Recognition of a DUF1811 protein by a nanobody

A surface that mixes charged and nonpolar side chains poses a problem of balance: a binder must cover the hydrocarbon while leaving partners for the polar groups it takes from water. A DUF1811 domain-containing protein from Bacillales presented such a surface, spread over helices and neighboring loops, to a nanobody.

The target sequence was: MRYSDMNEIELVKETERLRREAKRKVNEGKFHEVNVLEQKYYFAKSYLMNPEDIEPGTVYHVHGEAGIFKVNFVRGVMAWGYVNNQHPEVAFPIGRLYRPDWSDKGDCNE

The starting nanobody was: QVQLQESGGGLVQPGGSLRLSCAASGTSDGSLSMGWYRQAPGKERELVASITLGGLTNYAESVEGRFTISRDNVKNTLYLQMNSLKPEDTAMYYCRDLDTGSWGQGTQVTVSS

Co-folded model of the target and the binder:
Amino acid sequence: MRYSDMNEIELVKETERLRREAKRKVNEGKFHEVNVLEQKYYFAKSYLMNPEDIEPGTVYHVHGEAGIFKVNFVRGVMAWGYVNNQHPEVAFPIGRLYRPDWSDKGDCNE
Amino acid sequence: QVQLQESGGGLVQPGGSLRLSCAASGTSDGSLSMGWYRQAPGKERELVASITLGGLTNYAESVEGRFTISRDNVKNTLYLQMNSLKPEDTAMYYCRDLDTGSWGQGTQVTVSS
Repeated sequence: MRYSDMNEIELVKETERLRREAKRKVNEGKFHEVNVLEQKYYFAKSYLMNPEDIEPGTVYHVHGEAGIFKVNFVRGVMAWGYVNNQHPEVAFPIGRLYRPDWSDKGDCNE
Repeated sequence: QVQLQESGGGLVQPGGSLRLSCAASGTSDGSLSMGWYRQAPGKERELVASITLGGLTNYAESVEGRFTISRDNVKNTLYLQMNSLKPEDTAMYYCRDLDTGSWGQGTQVTVSS
């Protein structure tokens, strides 16, 4: 089942399953598999979020990526923009974004 | 829900080293991505380093090559090894669970001759 077809209850269960599996793979030393599971986790989490909480023109960090990401626009659960102000434009699931500084308002996980 | 407690701060001379620790509790599964932030007087908090559960790291340009983030997933503890410290590294250092947004209380690092 694709994440876009899941309801909130199904998505929450999937994110919990992915967290548990990732921890199991850490205990097995399979860090490449952990990275894959984390990417799936953030993608599933994106469907639990309100895309309007991501502000175009705002700078974010991306879990597992270096640099800063400036959002141009959001389409569905994907944010499009530039890493370090450099071409080409790329996309990340909005659940993979977090703010580089402290903010009561701007954290998409809240 | 997640409780974060930093330790290891202190006063150190330029060129010295410190190791910060952050103990995480409140969930049996532990945290996914975690990070260290710092806040100097009169400035906003800034990300210093981050690490994913799978071990992928990021560093602020100003600390790359001098600071090392690491984690012990058995102890649910995040570390920041700070070497070659400079006066401009003086700040309150905060641990953060990057998935929940939860903050620790902070530990002061002061680099002064």

Numbering runs sequentially along each chain, not by an antibody scheme. All structures and outcomes were computed, with no assay behind them. Every mutation was in the binder, and each mutant was compared with the parent sequence, the best design up to that point.

Introduced into the parent sequence, Gly30Trp and Gly54Leu were predicted to impair binding greatly. The glycine backbones, in CDR1 and CDR2, had hydrogen-bonded to target Arg19 and Glu38, respectively. Both bonds disappeared. The leucine reached target Phe31, Val34, Asn35 and Glu38, but the tryptophan made scant contact. Added bulk apparently could not replace close backbone approach.

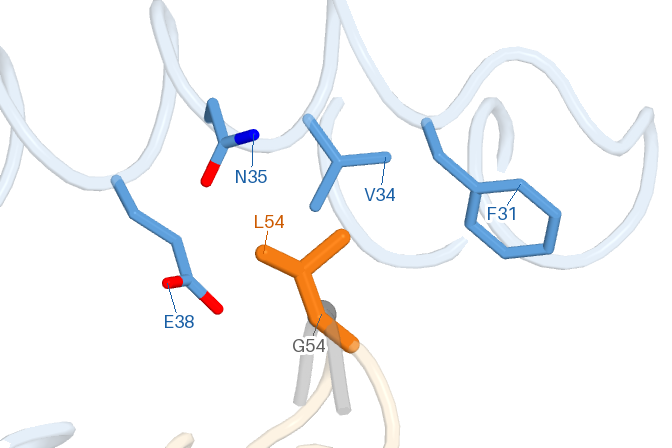
Gly54Leu beside target Phe31, Val34, Asn35 and Glu38, with the old side chain gray, the new one orange and target residues blue. Here and below, any dashes link polar atoms that lie close in one sampled model; the text follows the consensus of the predictions, so the two can differ.

With Ser33Arg and Asn58Ile, engagement was expected to be much weaker. Binder Ser33, in CDR1, had hydrogen-bonded to target Tyr42 and His63, and Asn58, in CDR2, to the backbone of target Glu65 and Ala66. The mutant could not be placed reliably. Arginine may have been too long, and isoleucine has no polar side-chain group.

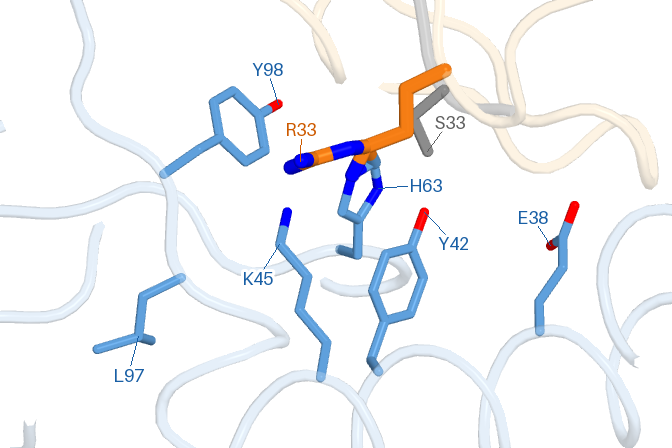
Ser33Arg with target Glu38, Tyr42, His63 and Tyr98.

For Ser33Ile and Asp99Thr, the predicted outcome was a large loss of affinity. Binder Ser33 and Asp99, the latter in CDR3, had both hydrogen-bonded to target Tyr42. No dependable binding geometry emerged, perhaps because two partners of one hydroxyl were altered together.

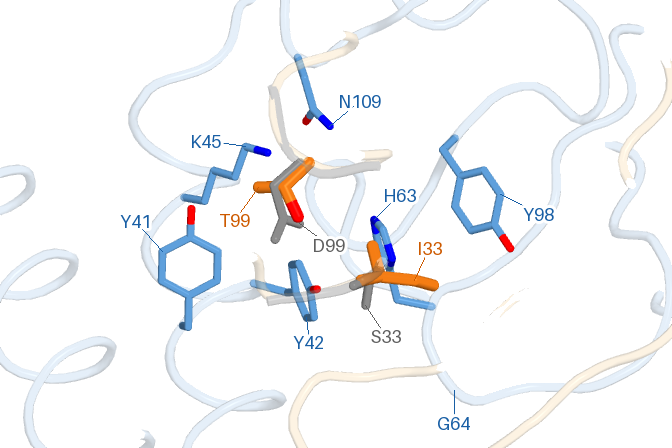
Ser33Ile and Asp99Thr, laid onto the earlier pose, near target Tyr42, Lys45 and His63.

The combination of Leu53Gln and Leu98Ser sharply reduced modelled binding. Binder Leu53, in CDR2, had rested against target Ala22, Lys23, Val26 and Val34, and Leu98, in CDR3, against target His63 and Tyr98. The mutant's placement was uncertain, but polar replacements would plausibly cover both patches poorly.

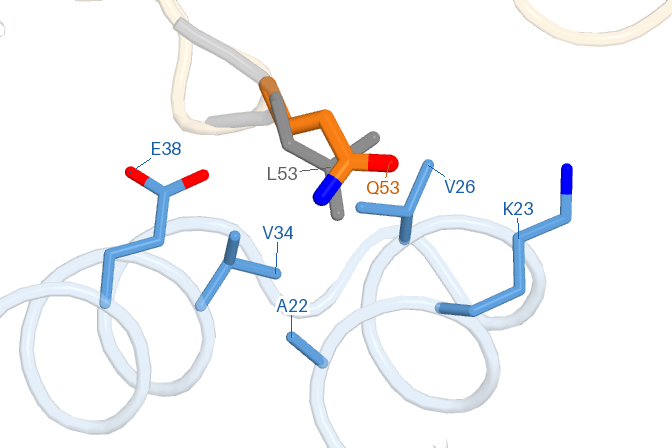
Leu53Gln with target Ala22, Lys23, Val26, Val34 and Glu38.

When the binder took on Asp29Gly and Leu56Ile, its predicted engagement was enhanced. The CDR1 aspartate had only grazed target Arg20 and Lys23, whereas glycine made a backbone hydrogen bond to that lysine. In CDR2, isoleucine kept the leucine's contacts with target Asn35 and Gly64. Glycine's flexibility may have helped, though neither mutation was tested alone. Both were carried into the parent sequence.

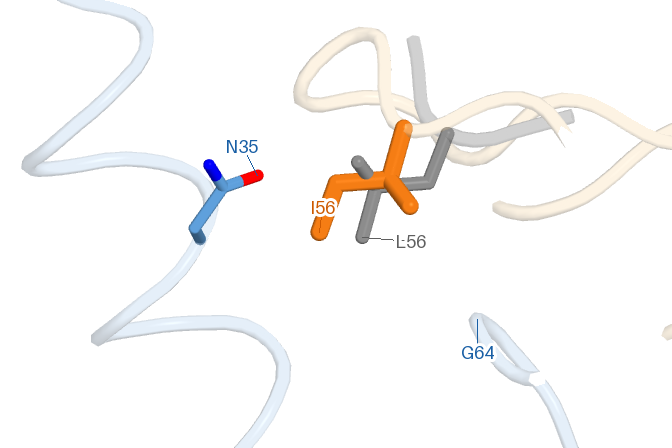
Leu56Ile beside target Asn35 and Gly64.

For Ser33Thr and Leu98Arg, the prediction was a steep fall in affinity. Threonine preserved the hydrogen bonds to target Tyr42 and His63, and arginine stayed against target Tyr98 while bonding to the backbone of target Leu97. However, the binder shifted, and its Ile56 and Asn58 lost packing. Reasonable local contacts seemed to come at the expense of CDR2.

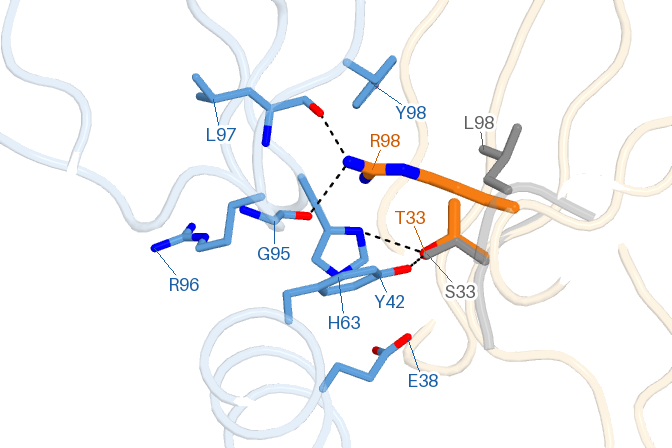
Leu98Arg and Ser33Thr near target Tyr42, His63, Leu97 and Tyr98, with the old binder laid onto the new pose.

Placed in the parent sequence, Ser33Tyr and Thr100Tyr severely weakened computed binding. The ring at binder position 33 met target His63 and Tyr98, and its hydroxyl reached the backbone of target Gly64, but the serine's hydrogen bonds were gone. The CDR3 tyrosine, replacing a residue with no stable contact, merely brushed target Arg19. The serine's short reach was probably better suited here.

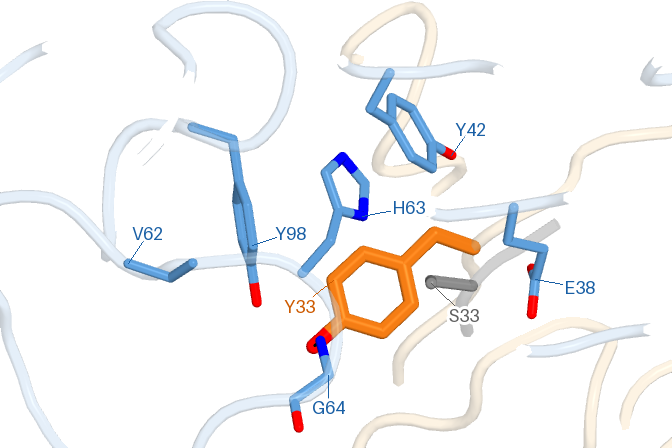
Ser33Tyr among target Tyr42, His63, Gly64 and Tyr98.

A binder carrying Leu53Phe and Ile56Thr was expected to engage far less well. Phenylalanine retained most of the leucine's contacts but missed target Val34, while threonine lost target Asn35 and scarcely reached Gly64. Binder Ser33 also lost its bond to target Tyr42. Aliphatic shape may have mattered at either CDR2 position.

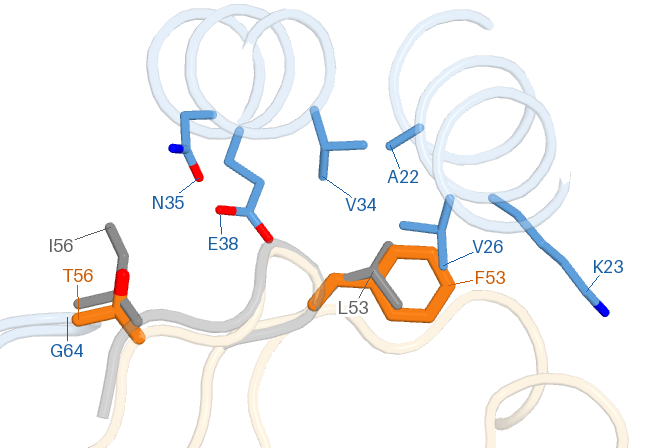
Leu53Phe and Ile56Thr with target Ala22, Val26, Val34, Asn35 and Gly64.

For Gly30Gln and Leu98Tyr, the computed result was a loss of affinity. Glutamine kept the backbone bond to target Arg19 and added contact with Lys23, and the new tyrosine touched target His63 as well as Tyr98. Yet binder Ser33 exchanged target His63 for Glu38, and binder Asn58 lost its bond to the backbone of target Ala66. These disturbances may have outweighed the additions.

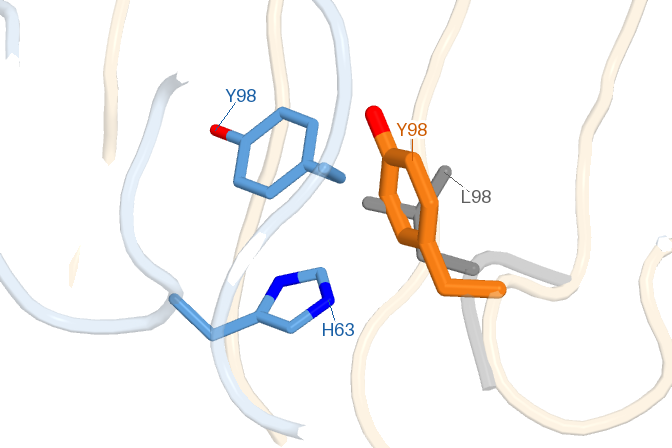
Leu98Tyr beside target His63 and Tyr98, with the old binder laid onto the new pose.

Together, Asn58His and Leu98Ala were predicted to impair binding markedly. Histidine lay against target Ala66 and Gly67 without the asparagine's hydrogen bond, and alanine, with only a methyl group, no longer reached target Tyr98. Binder Ser33 also lost its bond to target Tyr42, suggesting that the loosening spread.

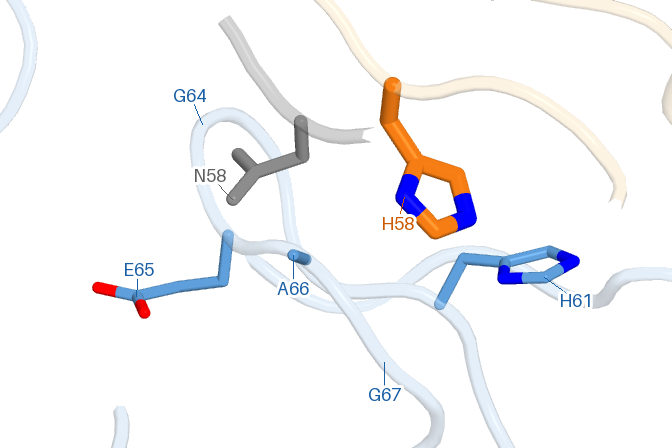
Asn58His near target Glu65, Ala66 and Gly67.

With Gly29Asn and Ser33Asn, modelled engagement was much poorer. Binder position 29 traded its backbone bond to target Lys23 for contact with Arg19. Asparagine at 33 bonded to target Tyr42 but no longer to His63, so an amide appeared an incomplete substitute for the hydroxyl. Binder Leu53 also withdrew from target Val26 and Val34.

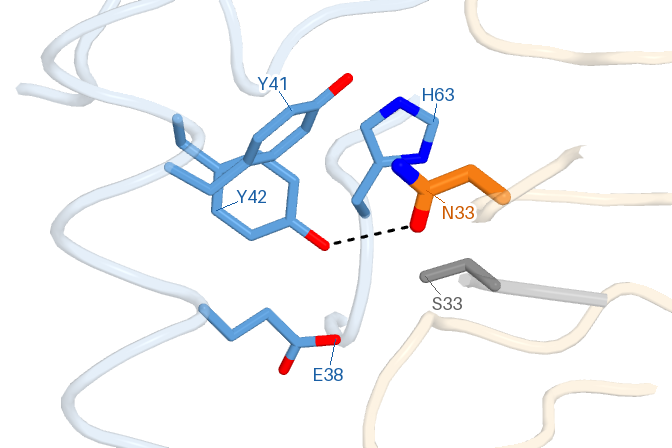
Ser33Asn with target Glu38, Tyr41, Tyr42 and His63.

For Ser28Asn and Gly55Phe, a large loss of affinity was predicted. Binder Ser28, in CDR1, had only skimmed target Lys23, and Gly55, in CDR2, had no persistent contact. The binder took a different orientation, with the phenylalanine against target Tyr41 and the asparagine faintly touching Glu65. The original arrangement may have been unable to accommodate the ring.

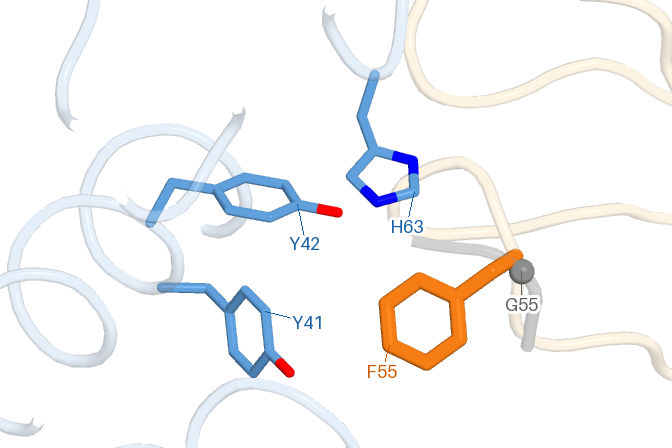
Gly55Phe near target Tyr41, Tyr42 and His63, with the old binder laid onto the new pose.

Introduced into the parent sequence, Ser28Thr and Gly29Tyr strengthened predicted binding. Threonine, like serine, hardly contacted target Lys23. Tyrosine gave up the glycine's backbone bond to that lysine but lay against target Arg19 and Arg20, hydrogen-bonding to the latter. Aromatic rings pair well with arginine's flat, charged end, making tyrosine the likelier contributor, although it was not isolated. Both mutations were kept.

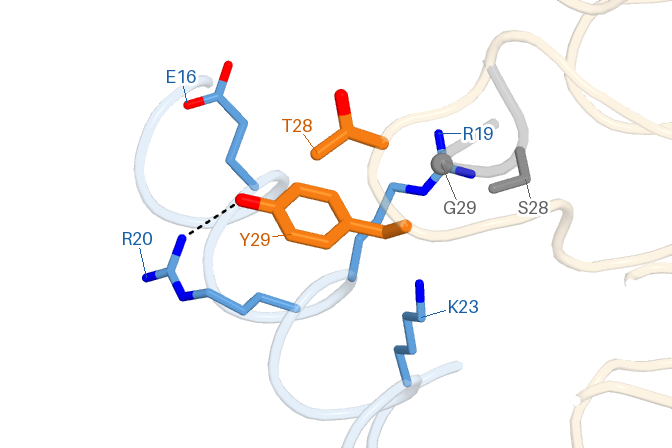
Gly29Tyr and Ser28Thr near target Glu16, Arg19, Arg20 and Lys23.

When the binder took on Asn58Ser and Leu98Ile, its expected engagement dropped sharply. The binder moved, so that position 58 left target Glu65 and Ala66 for the fringe of Val26 and Asn27, and position 98 left target Tyr98 for Phe31. Hydrogen bonds from binder Tyr29 and Gly30 were also lost. Even conservative changes in length and branching apparently upset the fit.

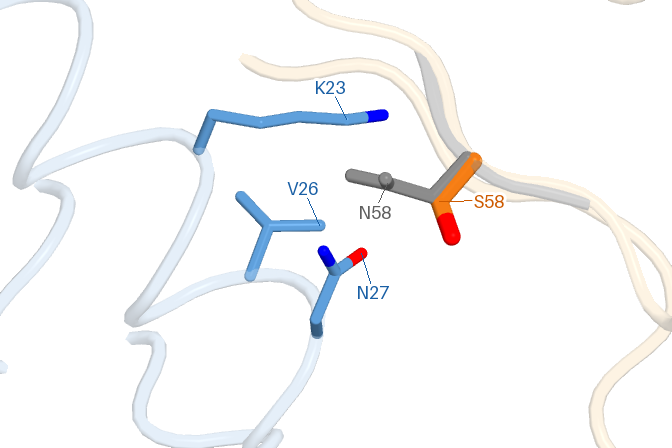
Asn58Ser near target Lys23, Val26 and Asn27, with the old binder laid onto the new pose.

For Tyr29Asp and Ser33Asn, the predicted outcome was much lower affinity. Aspartate made a backbone bond to target Lys23 but lost the tyrosine's hold on Arg19 and Arg20, despite its complementary charge. Asparagine again bonded to target Tyr42 and not His63. Either deficit could have contributed.

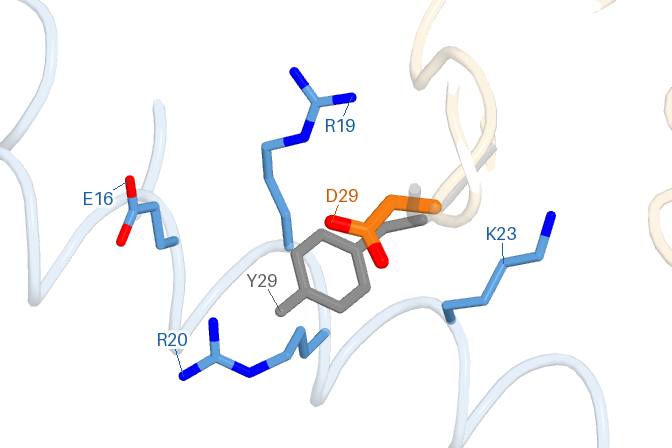
Tyr29Asp with target Glu16, Arg19, Arg20 and Lys23.

The pairing of Tyr29Phe and Ser31Tyr reduced modelled binding. Phenylalanine still covered target Arg19 and Arg20 and also met Glu16, but lacked a hydroxyl to bond to Arg20. At CDR1 position 31, tyrosine lost even the serine's faint contact with target Arg19. The missing hydroxyl was a plausible cause, though the second mutation could not be excluded.

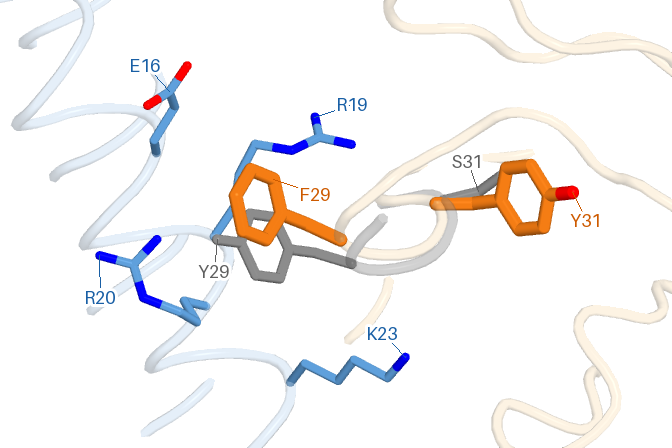
Tyr29Phe and Ser31Tyr near target Glu16, Arg19, Arg20 and Lys23.

With Ser31Arg and Arg96Ser, engagement was predicted to be greatly impaired. Binder Arg96, in CDR3, had hydrogen-bonded to the backbone of target Arg99, whereas the shorter serine found no lasting partner. The binder reoriented, leaving its new Arg31 just within reach of target Gly64. The long arginine at 96 may have served as a tether.

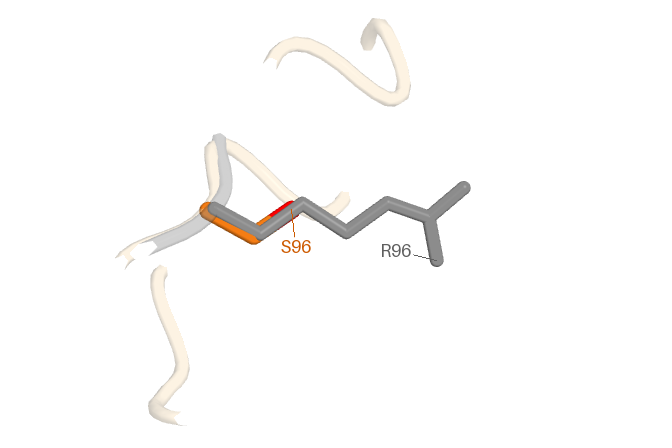
Arg96Ser, with the old binder laid onto the new pose and no target residue close enough to draw.

For Ser50Phe and Arg96Gln, the computed result was a large loss of affinity. Binder Ser50, in CDR2, had lain at the edge of target Tyr98, and Arg96 had reached the backbone of target Arg99. The mutant had no trustworthy placement, so crowding by the ring and loss of the arginine's bond remained conjectures.

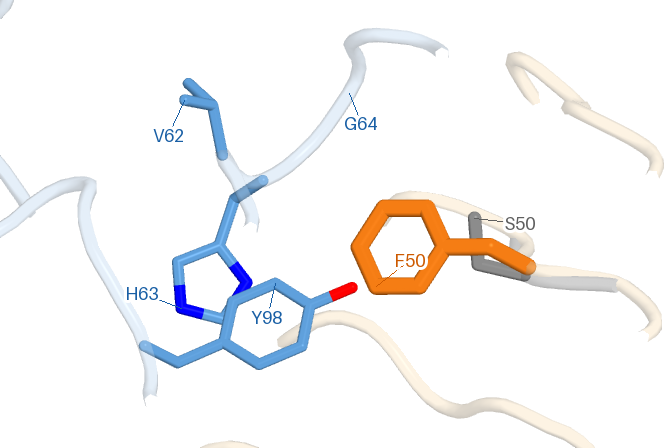
Ser50Phe, laid onto the earlier pose, near target Val62, His63, Gly64 and Tyr98.

The best design overall carried Ser28Thr, Asp29Tyr (by way of glycine) and Leu56Ile. Its interface was modelled with confidence, and its predicted binding was far better than that of the starting nanobody.

Its sequence was: QVQLQESGGGLVQPGGSLRLSCAASGTTYGSLSMGWYRQAPGKERELVASITLGGITNYAESVEGRFTISRDNVKNTLYLQMNSLKPEDTAMYYCRDLDTGSWGQGTQVTVSS

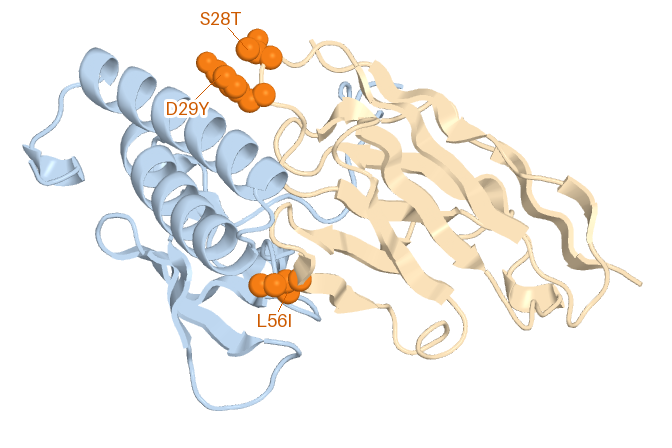
The final complex, with the target pale blue, the binder pale orange and side chains differing from the start as orange spheres.

Because mutations came in pairs, preferences at single positions remained inferences. Along the target's helices, the predictions favored tyrosine at binder position 29 against Arg19 and Arg20, glycines at 30 and 54 whose backbones bonded to Arg19 and Glu38, and leucine at 53 over Ala22, Val26 and Val34. Target Tyr42 and His63 were best served by a small serine at binder position 33, together with aspartate at 99. On the target's loops, the favored binder residues were isoleucine at 56 against Gly64, asparagine at 58 bonding to the backbone of Ala66, leucine at 98 against Tyr98, and arginine at 96 reaching the backbone of Arg99.

The predictions disfavored every mutant that replaced binder Ser33, Leu53, Asn58, Arg96 or Leu98, and those that put large side chains at 30, 31, 50, 54, 55 or 100. In the models, this target favored an aromatic ring with a hydroxyl beside its arginine pair, and a binder that otherwise kept its close backbone approaches, short hydrogen bonds and aliphatic contacts undisturbed.